Substitutions in a nanobody against a Dabb family protein

The target, a Dabb family protein from the PVC group: MLVHTVYFWLKSDLTAAQREAFAAALASLRGIPMEAFYTGRPAALPARPVVDATFDHAITCVFADIAAHNVYQTHPLHLAFLAQCKTWWTRVQIYDAN

The starting binder, a nanobody (VHH): QVQLVESGGRLVQTGGSLRLSCAASGDTSRVPVRGWFRQAPGKEREFVAAILLRGRGRYYADSVAGRFTISRDNAKNTVALQMNSLKPEDTAIYYCAAFARAYGYDFAAYWGQGTQVTVSS

Residues are numbered sequentially along each chain, not by an antibody scheme. All structures and effects here come from comparing computed models, and none has been measured.

The site is a mostly helical stretch of the target, with H75 in a loop and nonpolar P76, L77, L79, A80, L82 and A83 following it. The binder's V33 (CDR1), L52 and Y59 (both CDR2) gather around the target's P76. From CDR3, F99 and F107 cover the target's L79 and its neighbours, while R101 hydrogen-bonds to Q73. The binder's framework also takes part: F37, F47 and W111 lie against the nonpolar stretch, E44 meets the target's Q18 and W88, and R45 has a backbone hydrogen bond with Q84.

Each round makes substitutions in the binder and compares the variant with the working design, meaning the best so far. At first this is the starting nanobody.

What is the predicted effect of Y to L at position 59? It is unfavourable: modelled binding suffers. Y59 lies across the target's H75, P76 and L77, whereas the leucine variant cannot be placed reliably on the target. Leucine is still hydrophobic, so the loss suggests that this spot needs the reach, flat ring or hydroxyl of tyrosine.

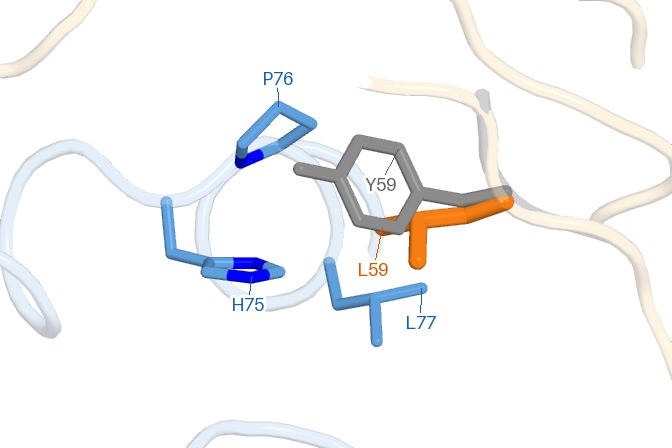
Y to L at position 59, overlaid on the earlier pose near the target's H75, P76 and L77, with the old side chain gray, the new one orange and target residues blue. Dashes in these pictures mark polar contacts in a single prediction; only those that persist from model to model count as bonds in the text.

Do A to V at position 50 and F to D at position 99 raise predicted binding? They don't; they lower it, and the binder's position becomes uncertain. A50 only grazes the target's P76, while F99 rests on L79 and A80. A carboxylate is probably costly against that nonpolar surface, although valine may contribute too.

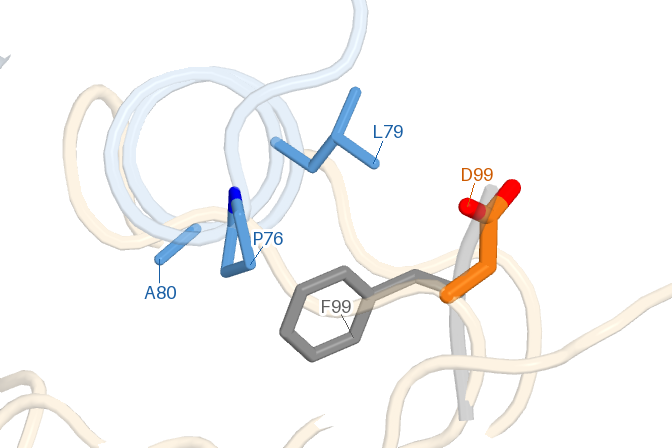
F to D at position 99, overlaid on the earlier pose near the target's P76, L79 and A80.

A colleague expects L to F at position 52, R to G at position 101 and F to Y at position 107 to weaken binding. Does the prediction agree? It does, and no dependable arrangement emerges. Glycine removes the side chain that reaches the target's Q73, tyrosine brings a hydroxyl toward L79, L82 and A83, and phenylalanine adds bulk beside P76. Any of these could be responsible.

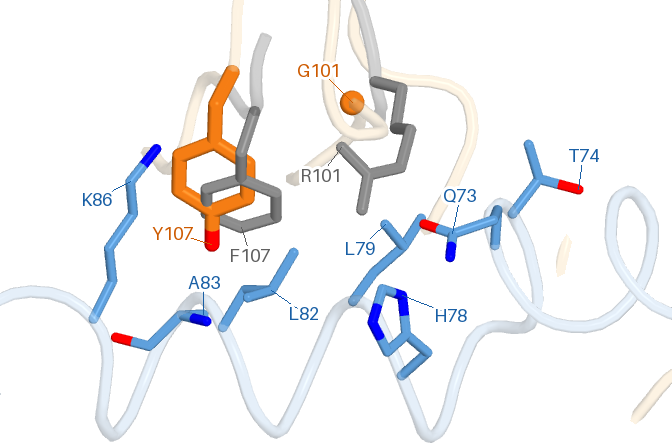
F to Y at position 107 and R to G at position 101, with the target's Q73, L79, L82 and A83.

Do L to F at position 52, A to L at position 100 and F to L at position 107 strengthen the modelled hold? No, it gets weaker, with no trustworthy fit. All three positions stay hydrophobic, so shape may be the issue: leucine at 107 offers less surface to the target's helix, while position 100 grows where alanine just brushes L79.

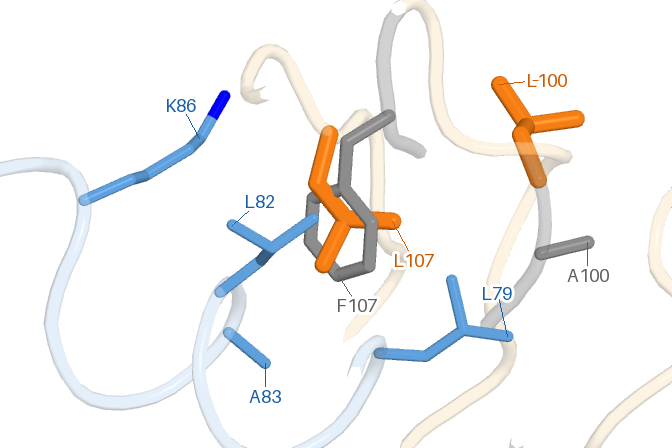
F to L at position 107 and A to L at position 100, with the target's L79, L82 and A83.

With L to Y at position 52, F to W at position 99 and R to P at position 101, is the binder predicted to become less sticky? Yes, less sticky, and its placement is unresolved. Larger rings replace the residues on the target's P76 and L79. Proline cannot donate arginine's hydrogen bonds to Q73 and also restricts the CDR3 backbone. These effects cannot be separated.

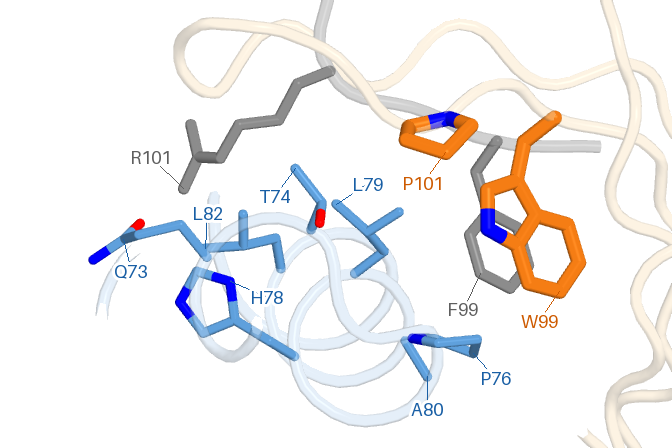
F to W at position 99 and R to P at position 101, with the target's Q73, L79 and A80.

Does a variant with L to I at position 52, Y to H at position 59 and F to L at position 107 retain less predicted affinity? Yes, it retains less and finds no convincing pose. Both original rings give way to smaller side chains, which plausibly thins the cover over the target's H75 to L77 and over L79, L82 and A83.

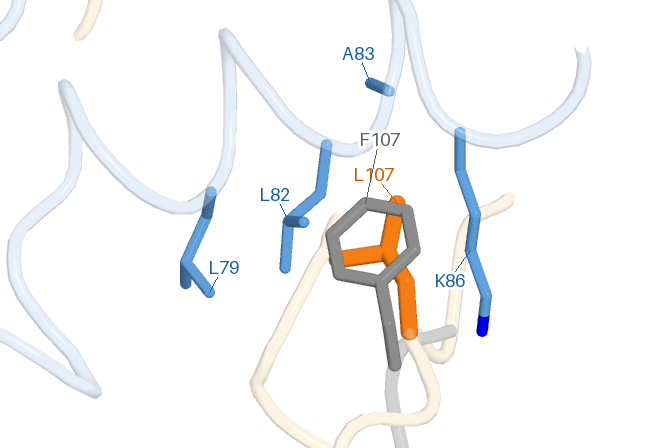
F to L at position 107, with the target's L79, L82, A83 and K86.

How does F to W at position 107 affect computed binding? Binding suffers. F107 fits against the target's L79, L82 and A83, but with tryptophan the complex is poorly defined. Since this substitution comes alone, it suggests that the space suits phenylalanine's shape better than a larger ring system.

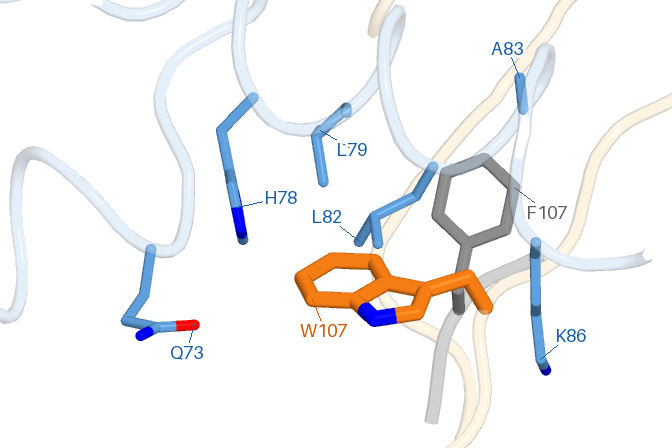
F to W at position 107, with the target's L79, L82 and A83.

Does L to F at position 52, by itself, raise predicted binding? It doesn't; it lowers it. Leucine touches the target's P76, and the phenylalanine variant has no reliable placement. Aromatic rings often stack well on proline, so the contacts offer no clear explanation. This substitution could account for the earlier losses that include it.

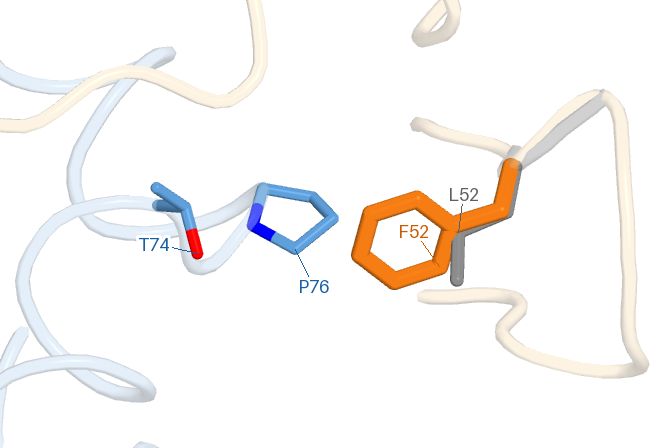
L to F at position 52, overlaid on the earlier pose near the target's T74 and P76.

Is a colleague right to expect poorer binding from F to P at position 99? Yes, according to the prediction, which no longer settles on a pose. Proline takes away the ring that covers the target's L79 and A80, and it may also distort the base of CDR3.

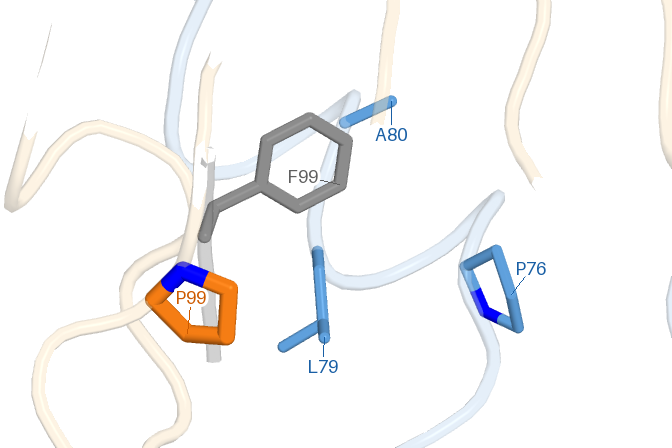
F to P at position 99, with the target's P76, L79 and A80.

Do L to I at position 52, F to R at position 99 and R to V at position 101 tighten the predicted grip? No, it loosens, and the binder's location is in doubt. A charge now replaces the ring on the target's L79, and a nonpolar side chain replaces the partner of Q73. Both look mismatched, though neither is tested alone.

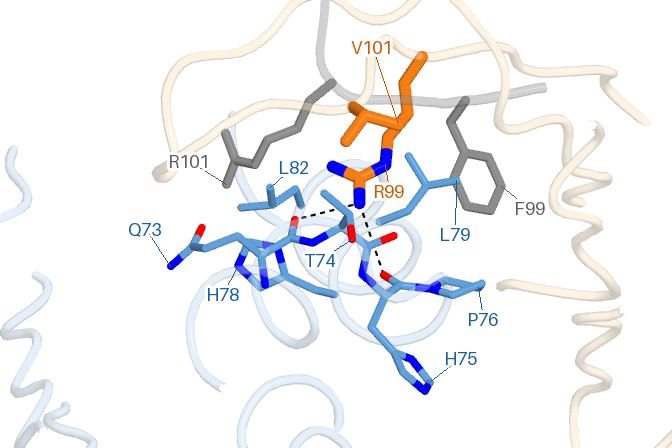
F to R at position 99 and R to V at position 101, with the target's Q73, P76 and L79.

With L to Y at position 52, L to V at position 53 and A to E at position 109, does the modelled binder become less sticky? No, it becomes stickier, and all three substitutions enter the working design. A109 has no lasting contact, but E109 in CDR3 forms a salt bridge with the target's K86. Y52 keeps the contact with P76, and position 53 stays clear of the target.

Elsewhere, the binder's V33 reaches L79, Y59 gains a hydrogen bond to H75, F99 shifts from A80 to A83, and R45 loses its bond with Q84. Pairing charges at the edge of the nonpolar patch is a plausible source of the gain, but it is not isolated.

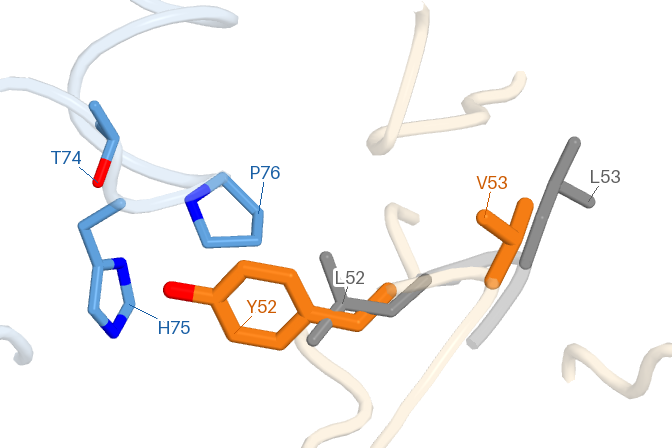
L to Y at position 52 and L to V at position 53, with the target's T74, H75 and P76.

Do A to V at position 50, Y to F at position 52 and F to Y at position 99 leave less predicted affinity than this new working design has? Yes, far less, with no credible pose. One hydroxyl disappears beside the target's P76, another appears by nonpolar L79 and A83, and position 50 grows. F52 is a suspect, given its earlier result alone.

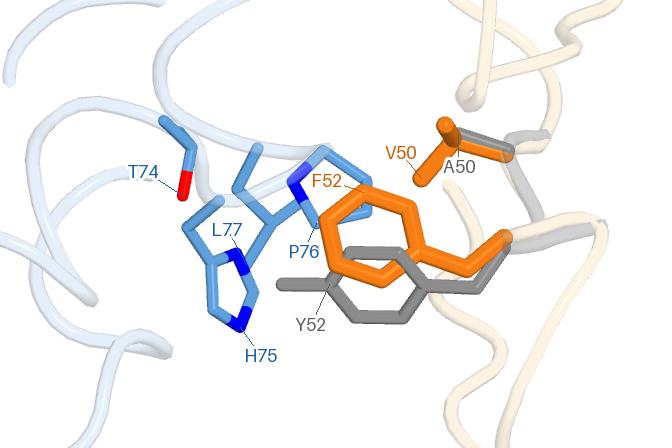
Y to F at position 52 and A to V at position 50, overlaid on the earlier pose near the target's H75, P76 and L77.

What is the computed effect of V to I at position 33, Y to M at position 59 and R to S at position 101? Binding suffers badly, and the fit becomes unreliable. Methionine cannot reproduce tyrosine's hydrogen bond to the target's H75, serine is probably too short to reach Q73, and isoleucine adds bulk against P76 and L79. The share of each is unknown.

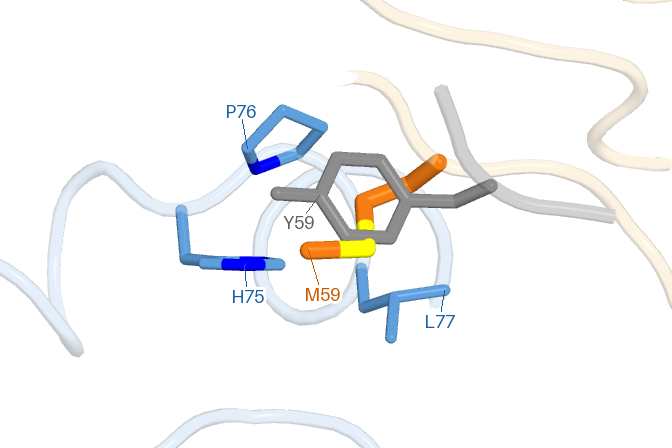
Y to M at position 59, with the target's H75, P76 and L77.

Do Y to L at position 59, F to W at position 99 and A to L at position 100 raise modelled binding? They don't; they lower it sharply and leave the pose uncertain. L59, already unfavourable alone, gives up the ring and hydroxyl facing the target's H75. The two larger CDR3 residues may also crowd L79.

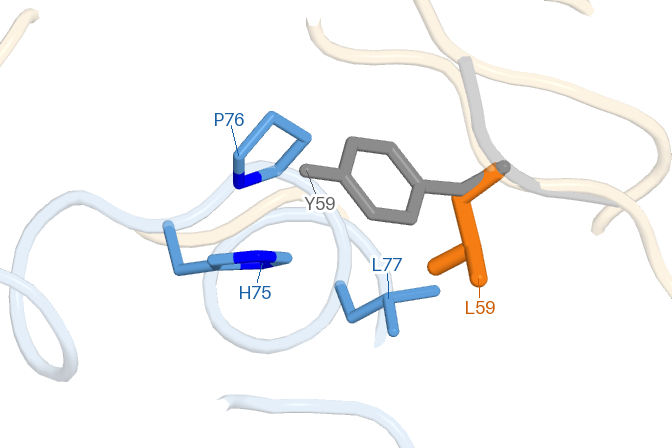
Y to L at position 59, overlaid on the earlier pose near the target's H75, P76 and L77.

A colleague thinks Y to N at position 52 makes a poorer binder. Is that so? No, it is predicted to bind more strongly, and N52 joins the working design. Tyrosine rests on the target's P76, while asparagine hardly reaches it. The contacts don't explain the gain, but they suggest that close packing from this position is optional.

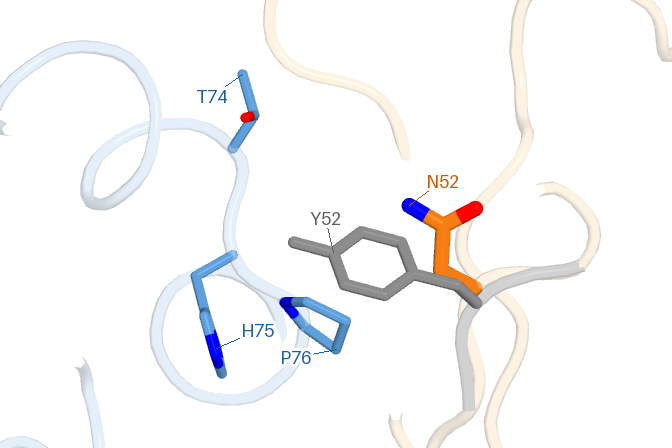
Y to N at position 52, with the target's T74, H75 and P76.

Does G to L at position 104 strengthen the predicted hold? No, it stays roughly where it was, and the glycine is kept. Leucine gives this CDR3 position new contacts with the target's H69 and Q73. These polar residues may offer a hydrophobic side chain little reward, so more contact need not mean a better design.

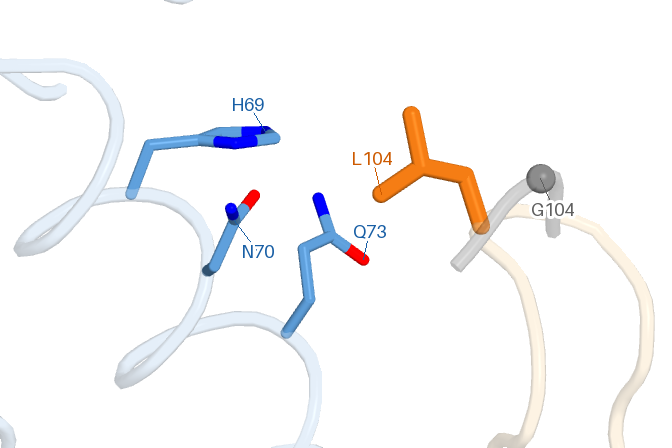
G to L at position 104, with the target's H69, N70 and Q73.

With I to V at position 51, Y to D at position 103 and F to N at position 107, is the binder expected to be less sticky? Yes, much less. F107 presses on the target's L79, L82, A83 and K86, whereas asparagine only skims L79, L82 and K86. The binder's R101 also stops packing against Q73. Position 51 still grazes P76, and 103 has no regular contact either way. Losing the ring at 107 is the likeliest cause, though it is not tested separately.

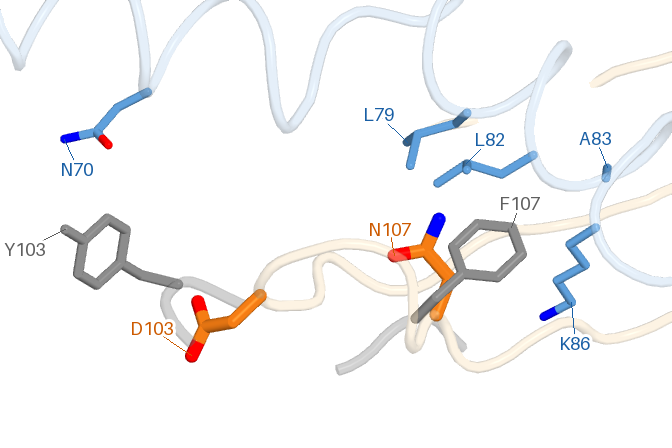
F to N at position 107 and Y to D at position 103, with the target's L79, L82, A83 and K86.

Does a variant with D to E at position 106 and A to T at position 108 retain less computed affinity? No, it holds more, and both substitutions pass into the working design. Neither position touches the target consistently, before or after, so the contacts give no explanation. Both flank the binder's F107 and might influence how CDR3 presents it.

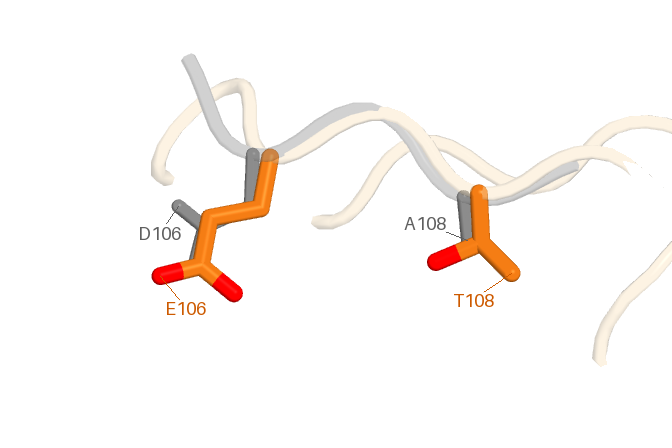
D to E at position 106 and A to T at position 108, with no target residue close enough to be drawn.

What is the predicted effect of P to D at position 32, R to M at position 34 and N to Y at position 52? It is favourable: binding improves, and all three are kept. Y52 restores packing on the target's P76, while the two CDR1 positions remain out of steady contact. The binder's F37 gains A83, Y105 gains N70 and F107 gains T74, while F107 leaves L82 and A83 and R101 leaves L79. Asparagine earlier outperforms tyrosine at 52, so the gain may come from CDR1 indirectly adjusting the fit.

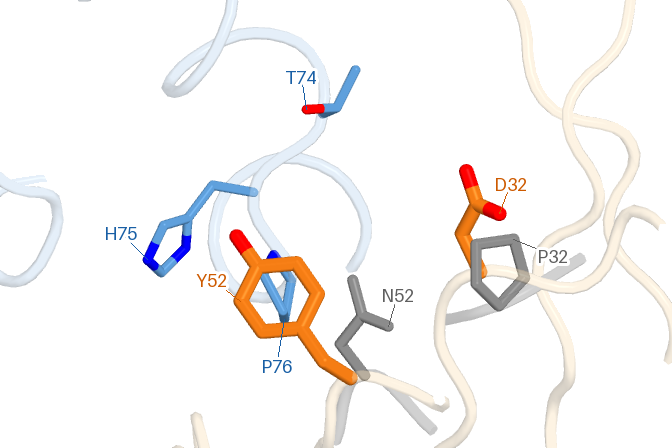
N to Y at position 52 and P to D at position 32, with the target's T74, H75 and P76.

This variant is the best overall, with a confidently modelled interface and far better predicted binding than the start. It differs from the start by D32, M34, Y52, V53, E106, T108 and E109.

Its sequence: QVQLVESGGRLVQTGGSLRLSCAASGDTSRVDVMGWFRQAPGKEREFVAAIYVRGRGRYYADSVAGRFTISRDNAKNTVALQMNSLKPEDTAIYYCAAFARAYGYEFTEYWGQGTQVTVSS

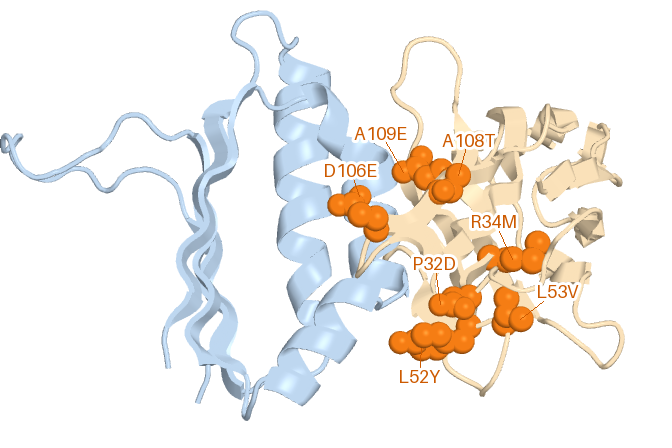
The whole final complex, with the target pale blue, the binder pale orange and side chains that differ from the start as orange spheres.

For this target, the predictions favor nonpolar, largely aromatic cover over P76, L77, L79, A80 and A83. On the binder, that means tyrosine at 59, which also hydrogen-bonds to the target's H75, and phenylalanine at 99 and 107. Every variant replacing one of these three fares worse, though only L59, P99 and W107 are tested alone. The binder's V33, F37, F47 and W111 complete the cover.

Around the rim, the predictions favor polar partners: the binder's E109 for the target's K86, Y105 for N70 and E44 for Q18. Keeping R101 is prudent, since variants without it all fare worse, but it is never changed alone and is not among the final design's main contacts. Position 52 accepts tyrosine or asparagine, depending on its surroundings.

The models argue against phenylalanine at 52, leucine at 59, proline at 99 and tryptophan at 107, and less directly against charged or small polar residues over the target's L79. A leucine added beside the target's H69 and Q73 brings no predicted benefit, while binder positions just outside the interface are worth exploring.